# Mutating an antibody Fv against a DUF4160 protein

The binder covers a surface of loops, helices and a little strand on a DUF4160 domain-containing protein from Actinomycetota. Hydrophobic side chains lie among acidic and basic ones across this patch.

Target sequence: MSPRWATVGGAGLYFYASEPHQRPHVDVVGPDWNAKIALDTFEVLVSSGKVPPKVIRRTVELLREHQDEAIAAFHATGEHRFPGTLESGENDRD

Starting Fv: VH: EVQLVESGGGLVQPGGSLRLSCAASGYKYKLIQIHWVRQAPGKGLEWVGMIVLYSGFKRFNPNFKDRFTISADTSKNTAYLQMNSLRAEDTAVYYCATFDLKEMTLDYWGQGTLVTVSS VL: DIQMTQSPSSLSASVGDRVTITCKSSQSIYNYYFGENYLAWYQQKPGKAPKLLIYWASSLQSGVPSRFSGSGSGTDFTLTISSLQPEDFATYYCQQSNSYPLTFGQGTKVEIK

The predicted pose of the binder on its target:
Amino acid sequence: MSPRWATVGGAGLYFYASEPHQRPHVDVVGPDWNAKIALDTFEVLVSSGKVPPKVIRRTVELLREHQDEAIAAFHATGEHRFPGTLESGENDRD
Amino acid sequence: EVQLVESGGGLVQPGGSLRLSCAASGYKYKLIQIHWVRQAPGKGLEWVGMIVLYSGFKRFNPNFKDRFTISADTSKNTAYLQMNSLRAEDTAVYYCATFDLKEMTLDYWGQGTLVTVSS
Amino acid sequence: DIQMTQSPSSLSASVGDRVTITCKSSQSIYNYYFGENYLAWYQQKPGKAPKLLIYWASSLQSGVPSRFSGSGSGTDFTLTISSLQPEDFATYYCQQSNSYPLTFGQGTKVEIK
Repeated sequence: MSPRWATVGGAGLYFYASEPHQRPHVDVVGPDWNAKIALDTFEVLVSSGKVPPKVIRRTVELLREHQDEAIAAFHATGEHRFPGTLESGENDRD
Repeated sequence: EVQLVESGGGLVQPGGSLRLSCAASGYKYKLIQIHWVRQAPGKGLEWVGMIVLYSGFKRFNPNFKDRFTISADTSKNTAYLQMNSLRAEDTAVYYCATFDLKEMTLDYWGQGTLVTVSS
Repeated sequence: DIQMTQSPSSLSASVGDRVTITCKSSQSIYNYYFGENYLAWYQQKPGKAPKLLIYWASSLQSGVPSRFSGSGSGTDFTLTISSLQPEDFATYYCQQSNSYPLTFGQGTKVEIK
């Protein structure tokens, strides 16, 4: 069970236990859609459902500001440690 | 602030090899992207490829993929452009540049290093 | 690959002139997720590295004089210098970063008349 790291526009941002060799990424999960975003280029790697562009844009804006924290959370999860939660910011202004 | 220093240019014979270095400093994050761009004498700019220092993620201009490789040494904050099977048309100034992930632009450039491929 | 075509290849102008350079991409460079056209303009003087002027087609980079402006969307873009200054005689390049490989226009040389 993966804890929610942050929230953007009603979508949860999660890090799941993953292969140690995987490119650093975050899962963005909405009600009927999801996307994976690379933490090194902020490209959308994989998506399913009708992904709202506004939510992706706001997510990447948050990730740019907290990139070191997101990468640390990804690696912590890959090492089977708690990734924490993003402590501050305005990622939930919806 | 961000500074980039290219080195390793020089005169090389056709069919030869050369390794260029791009040492980066003054940035806050490990995730600096280094792009290589070249310019033949009197010609325009041509993108060669890129690497993200932290992750090793890379992309190449297909015209160079089989002869050029890009690598990095994160402990030295340095990217490398290895050029093999050099041809006269590879004569150019080679720049490295950083990439701004918000603006999606090449924002800081090195001074360039000249590679001359001649008999 | 997205090809970038600049026009004209060169032009001659006097100090004080209004200069317009166009750039056309072979396909749209509008980014779906960010709502921006990933089109940059660079200035290059002989013996120097290029210098970024404009990002997102129309946003002026910090420290660039306000006489420079960019416009356009999709596939058609324009760089304008409203009143040409002596330091503006240079070669100008457009460049797209919406998809790999990154590609430049062939350049436009602005010369003293």

Binder residues are marked HC (heavy chain) or LC (light chain) and numbered sequentially along each chain; unmarked residues belong to the target. All structures and changes in binding here are computed, not measured.

## Variant 1: HC L31Q and HC K102Q

HC L31 in CDR-H1 touches D40, Q67 and I71, while HC K102 in CDR-H3 rests against R64. With both changed to glutamine, predicted binding is about the same, and the parent sequence stays. HC Q31 loses D40, but HC Q102 still reaches R64, suggesting that this contact needs no positive charge.

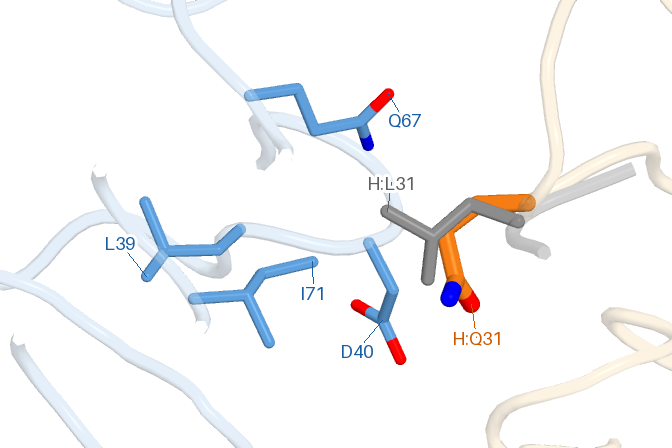
HC L31Q near L39, D40, Q67 and I71, with the old side chain gray, the new one orange and target residues blue. The close-ups each come from a single predicted structure, whose polar contacts are dashed; only those that persist from model to model count as bonds in the text.

## Variant 2: HC Q33N and HC K102F

HC Q33 in CDR-H1 grazes D40 and T41, and HC K102 meets R64. The pair is predicted to strengthen binding and is carried forward. HC N33 only brushes D40, whereas HC F102 spreads over R57, V60, E61 and R64. HC D100 gains a salt bridge to R64 as HC L101 loses its backbone hydrogen bond there. The ring plausibly suits the valine and the aliphatic stems of the charged residues, though neither mutation is tested alone.

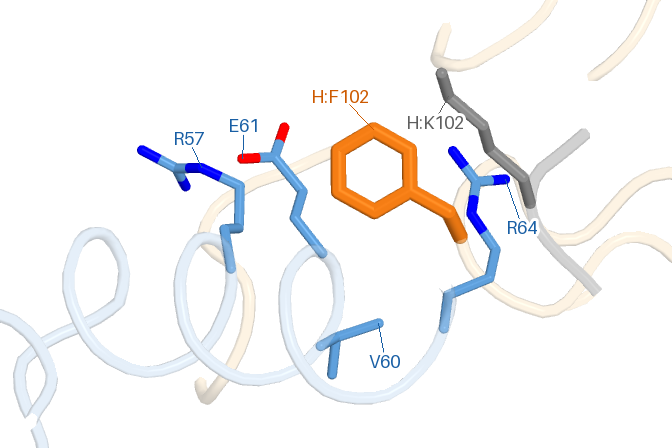
HC K102F beside R57, V60, E61 and R64.

## Variant 3: HC I32S, LC Y33L and LC E36M

HC I32 makes no lasting target contact. In CDR-L1, LC Y33 touches V44 and V51 and hydrogen-bonds to S47, while LC E36 lies against R57. Predicted binding strengthens, making this the parent sequence. LC L33 keeps both valines, LC M36 keeps R57, and HC S32 stays off the target. E43 trades a hydrogen bond with LC Y100 for a salt bridge with HC R59. Leucine may suit the valines, but the gain belongs to the whole set.

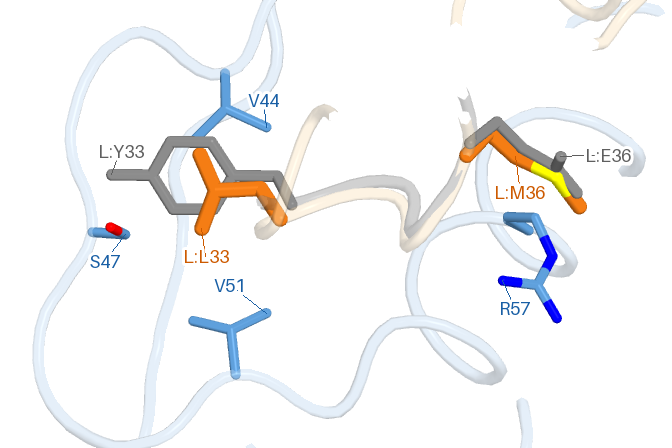
LC Y33L and LC E36M with V44, S47, V51 and R57.

## Variant 4: HC N33Y and HC F102D

HC N33 now hydrogen-bonds to the D40 backbone, and HC F102 covers the helix from R57 to R64. These mutations are predicted to weaken binding greatly and are dropped. No reliable bound structure emerges. Aspartate may be unwelcome near V60 and E61, or tyrosine may crowd the D40 loop.

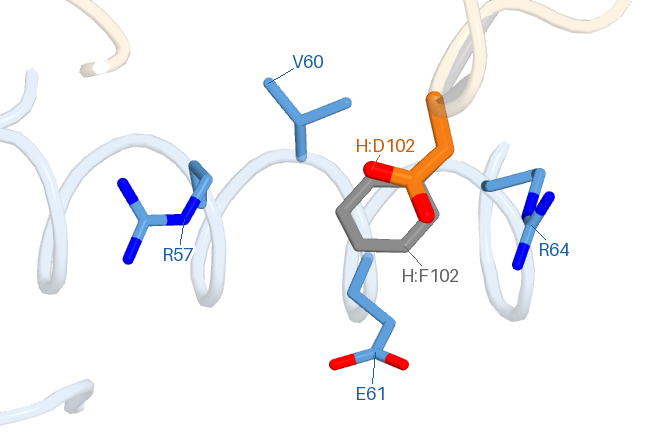
HC F102D laid onto the earlier pose, with R57, V60, E61 and R64.

## Variant 5: HC V52L and LC Y100W

HC V52 in CDR-H2 sits against D40, and LC Y100 in CDR-L3 skims E43. Enlarging both is predicted to weaken binding sharply, so the parent sequence stands. The binder cannot be placed with confidence, which leaves crowding as only a guess.

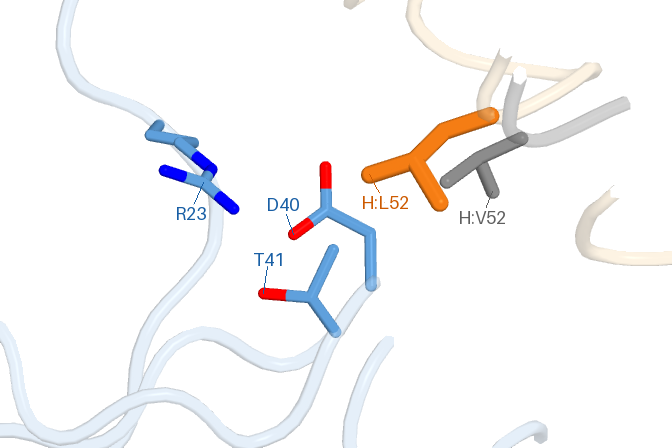
HC V52L laid onto the earlier pose, with R23, D40 and T41.

## Variant 6: HC L101F, HC F102Y and LC Y100K

HC L101 contacts T41 and F42, HC F102 lies along the helix, and LC Y100 just reaches E43. Predicted binding is much weaker, and the variant is discarded. HC F101 keeps its partners, but HC Y102 loses V60. LC K100 forms a salt bridge with E43 while HC R59 loses its own, so the added charge may merely displace an existing pair.

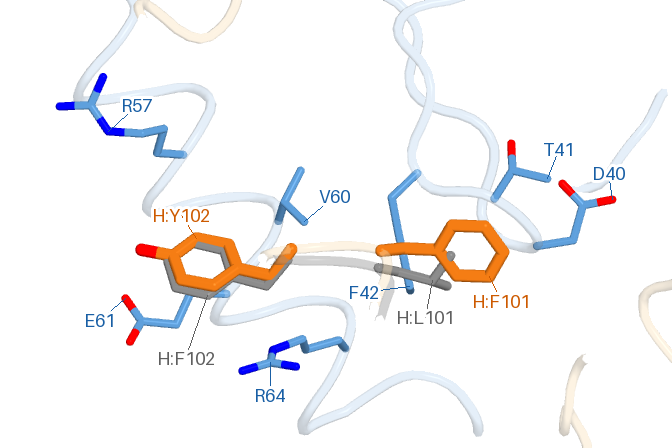
HC F102Y and HC L101F amid T41, F42, R57, V60, E61 and R64.

## Variant 7: HC F57N

HC F57 in CDR-H2 leans on R23 and T41. This mutation alone is predicted to weaken binding greatly and is not kept. Asparagine finds no stable contact, the binder shifts, and HC L31 and LC L33 lose contacts too. The ring probably helps hold the Fv in position.

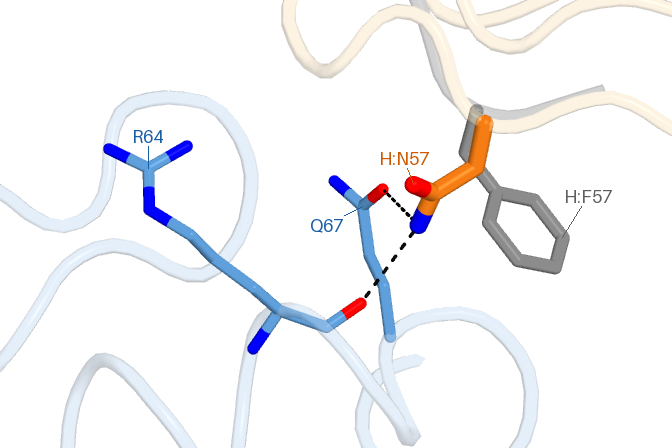
HC F57N with the old binder laid onto the new pose, showing R64 and Q67.

## Variant 8: HC Y54I and HC D100S

HC Y54 in CDR-H2 touches D40 and I71 and hydrogen-bonds to H75; HC D100 pairs with R64. The prediction is far weaker binding, leaving the parent sequence in place. HC I54 reaches Q67 and I71, while HC S100 loses touch with the target. Either missing polar interaction could contribute.

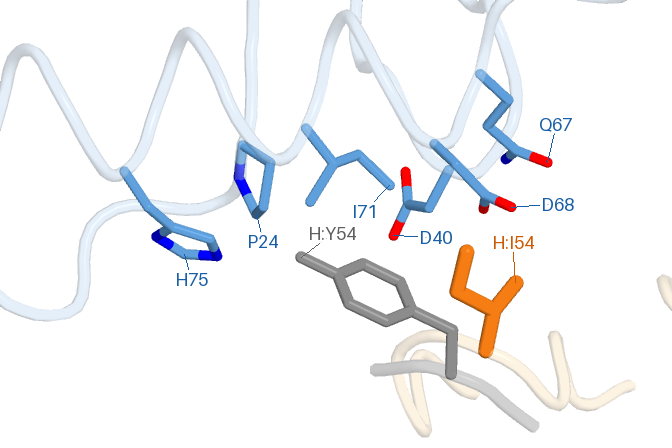
HC Y54I near D40, Q67, I71 and H75.

## Variant 9: HC M104K

HC M104 in CDR-H3 has no persistent contact with the target. Lysine here is predicted to strengthen binding and joins the parent sequence. It makes no persistent contact either, so the contacts do not explain the gain.

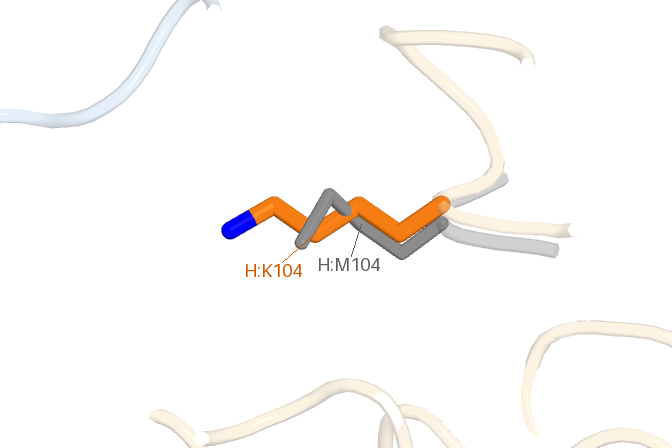
HC M104K, with no target residue close enough to draw.

## Variant 10: LC L33Y

LC L33 rests on V44 and V51. Restoring tyrosine probably weakens predicted binding, so leucine stays. The hydrogen bond to S47 returns, but E43 again bonds with LC Y100 and loses HC R59. This mirrors variant 3 and hints that a local hydrogen bond can carry a cost elsewhere.

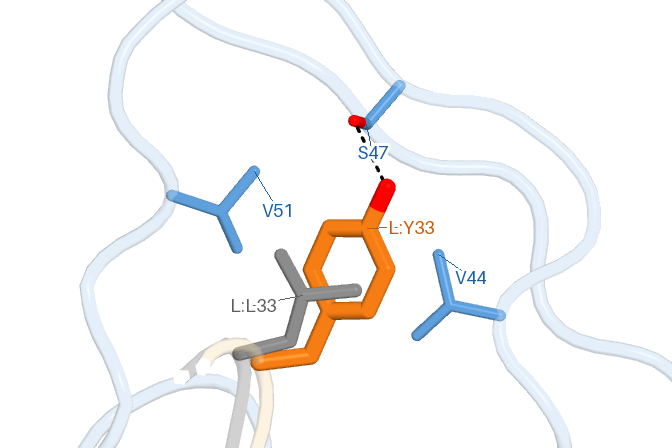
LC L33Y beside V44, S47 and V51.

## Variant 11: LC F34I

LC F34 in CDR-L1 nestles among V44, I56, R57 and V60, with a backbone hydrogen bond to R57. Isoleucine is predicted to weaken binding and is set aside. Only the R57 interactions survive at this position, suggesting that the shorter, branched side chain cannot span the hydrophobic patch.

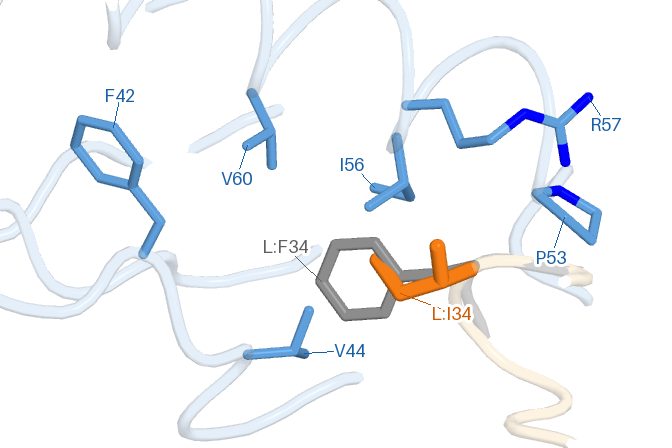
LC F34I among V44, I56, R57 and V60.

## Variant 12: HC L101Y, LC F34D and LC G35Y

HC L101 meets T41 and F42, LC F34 covers the hydrophobic patch, and LC G35 lightly touches P53 and R57. Together the mutations are predicted to weaken binding severely, and none is kept. The bound arrangement is too uncertain to read, though buried charge and added bulk are both plausible causes.

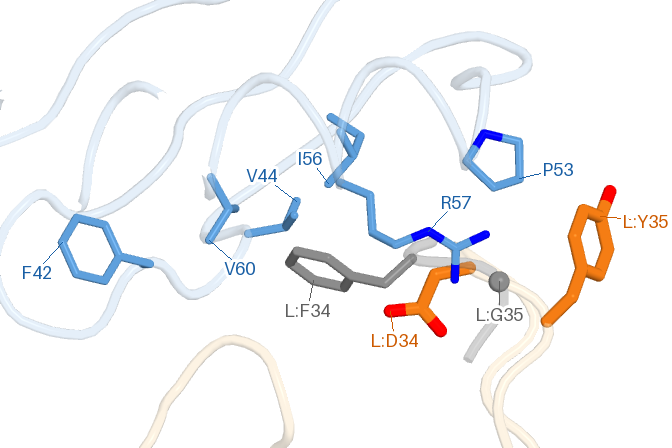
LC F34D and LC G35Y near V44, P53, I56, R57 and V60.

## Variant 13: HC N33I and HC F57Y

HC N33 bonds to the D40 backbone, and HC F57 contacts R23 and T41. Predicted binding weakens greatly, so the parent sequence holds. HC Y57 keeps both partners, while HC I33 touches T41 but cannot make the side-chain hydrogen bond. That loss may matter, as may the added hydroxyl.

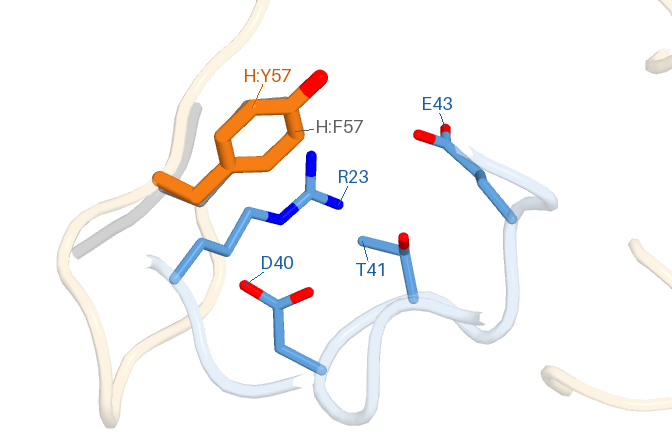
HC F57Y with R23, D40, T41 and E43.

## Variant 14: HC F102E, HC L106F and LC L33Y

HC F102 spans R57 to R64, HC L106 in CDR-H3 has no regular target partner, and LC L33 touches V44 and V51. This combination is predicted to weaken binding substantially and is dropped. HC E102 retains only R64, which loses its salt bridge to HC D100. HC F106 stays off the target, and LC Y33 meets V44, P53 and I56. Reduced helix coverage is a likely contributor.

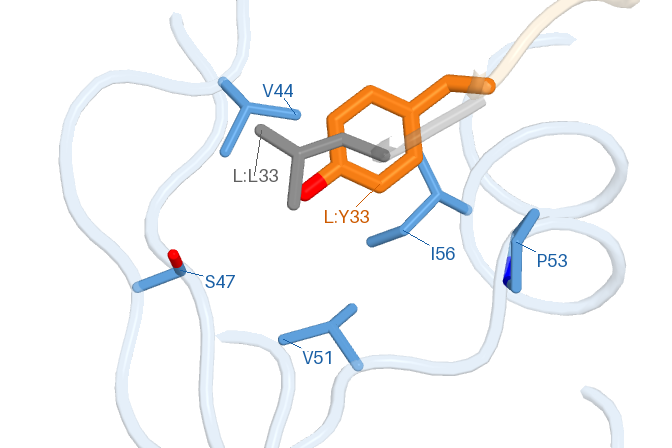
LC L33Y with V44, S47, V51, P53 and I56.

## Variant 15: HC Y54M, HC F102E and LC F34V

HC Y54 now touches just I71, HC F102 lies on the helix, and LC F34 covers the patch around I56. Replacing these rings is predicted to weaken binding greatly; the parent sequence remains. HC M54 disengages, and LC V34 keeps only R57. HC E102 forms a salt bridge with R64 but sits near E61, so repulsion may compound the lost packing.

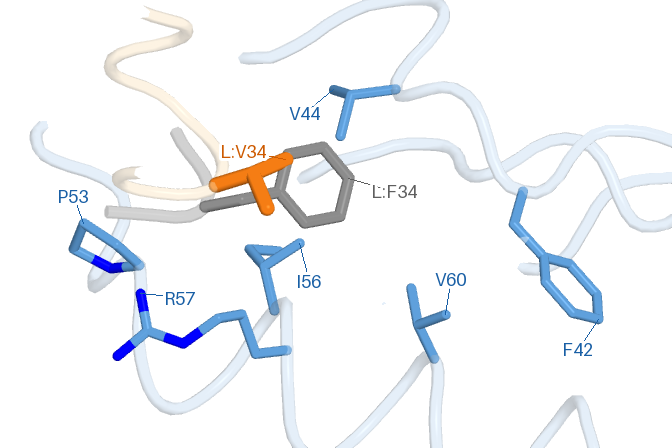
LC F34V among V44, I56, R57 and V60.

## Variant 16: HC Y54L

HC Y54 lies against I71. With leucine, predicted binding weakens, and tyrosine is retained. HC L54 hardly reaches I71, which suggests that the ring's reach matters more than hydrophobicity alone.

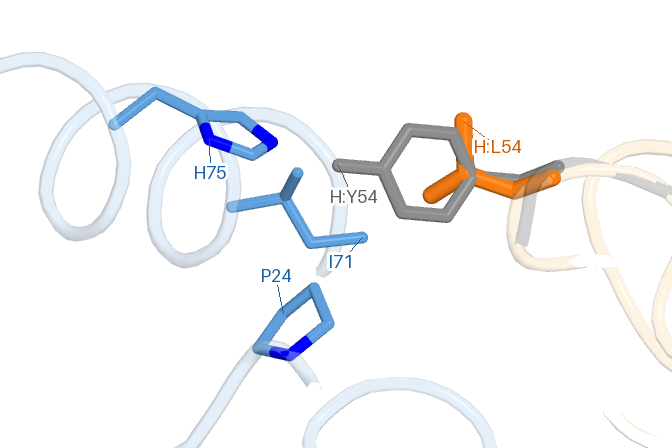
HC Y54L near P24, I71 and H75.

## Variant 17: HC L31P, HC F57W and HC D100M

HC L31 touches Q67 and D68, HC F57 meets R23 and T41, and HC D100 pairs with R64. The variant is predicted to weaken binding sharply and is discarded. HC W57 keeps its partners, but HC P31 and HC M100 lose theirs, as do HC N33 and HC R59. Lost salt bridges or a loop distorted by proline could be responsible.

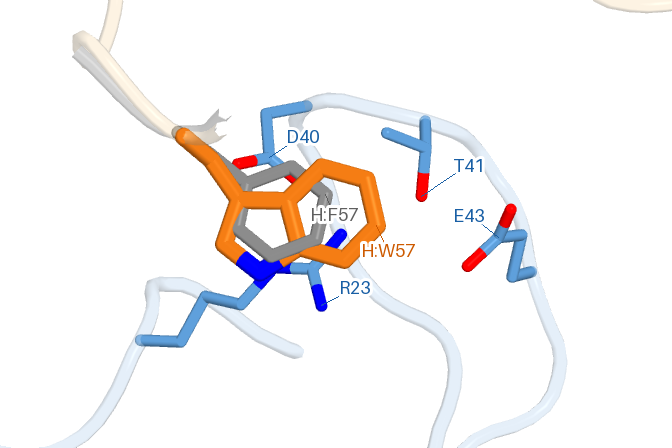
HC F57W with R23, D40, T41 and E43.

## The final design

Variant 9 is the best overall, carrying HC I32S, HC Q33N, HC K102F, HC M104K, LC Y33L and LC E36M. It is predicted to bind far more strongly than the starting Fv, with moderate confidence in the modelled interface.

Final Fv: VH: EVQLVESGGGLVQPGGSLRLSCAASGYKYKLSNIHWVRQAPGKGLEWVGMIVLYSGFKRFNPNFKDRFTISADTSKNTAYLQMNSLRAEDTAVYYCATFDLFEKTLDYWGQGTLVTVSS VL: DIQMTQSPSSLSASVGDRVTITCKSSQSIYNYLFGMNYLAWYQQKPGKAPKLLIYWASSLQSGVPSRFSGSGSGTDFTLTISSLQPEDFATYYCQQSNSYPLTFGQGTKVEIK

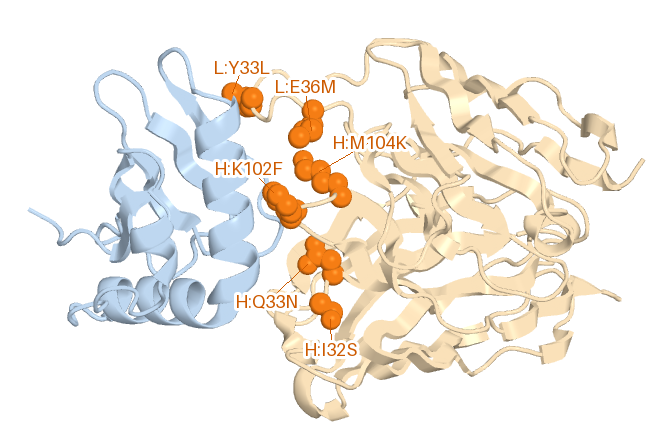
The final complex, with the target pale blue, the binder pale orange and mutated side chains as orange spheres.

## What this target wants from a binder

The predictions favor aromatic rings at HC F57 against R23 and T41, at HC Y54 against I71, and at LC F34 among V44, I56, R57 and V60, each supported by a single mutation. They also favor HC F102 along the helix from R57 to R64, although that evidence comes from combined mutations. Leucine is probably preferable to tyrosine at LC position 33, and HC K104 helps for reasons unseen.

The favored design also keeps HC L101 on T41 and F42, hydrogen bonds from HC N33 and HC S55 to D40, and salt bridges from HC K28 to D68, HC R59 to E43 and HC D100 to R64. Their separate contributions are untested.

The predictions argue against swapping the interface rings for smaller side chains. More tentatively, they disfavor acidic residues at HC position 102 or LC position 34, extra bulk beside D40, and removal of HC D100.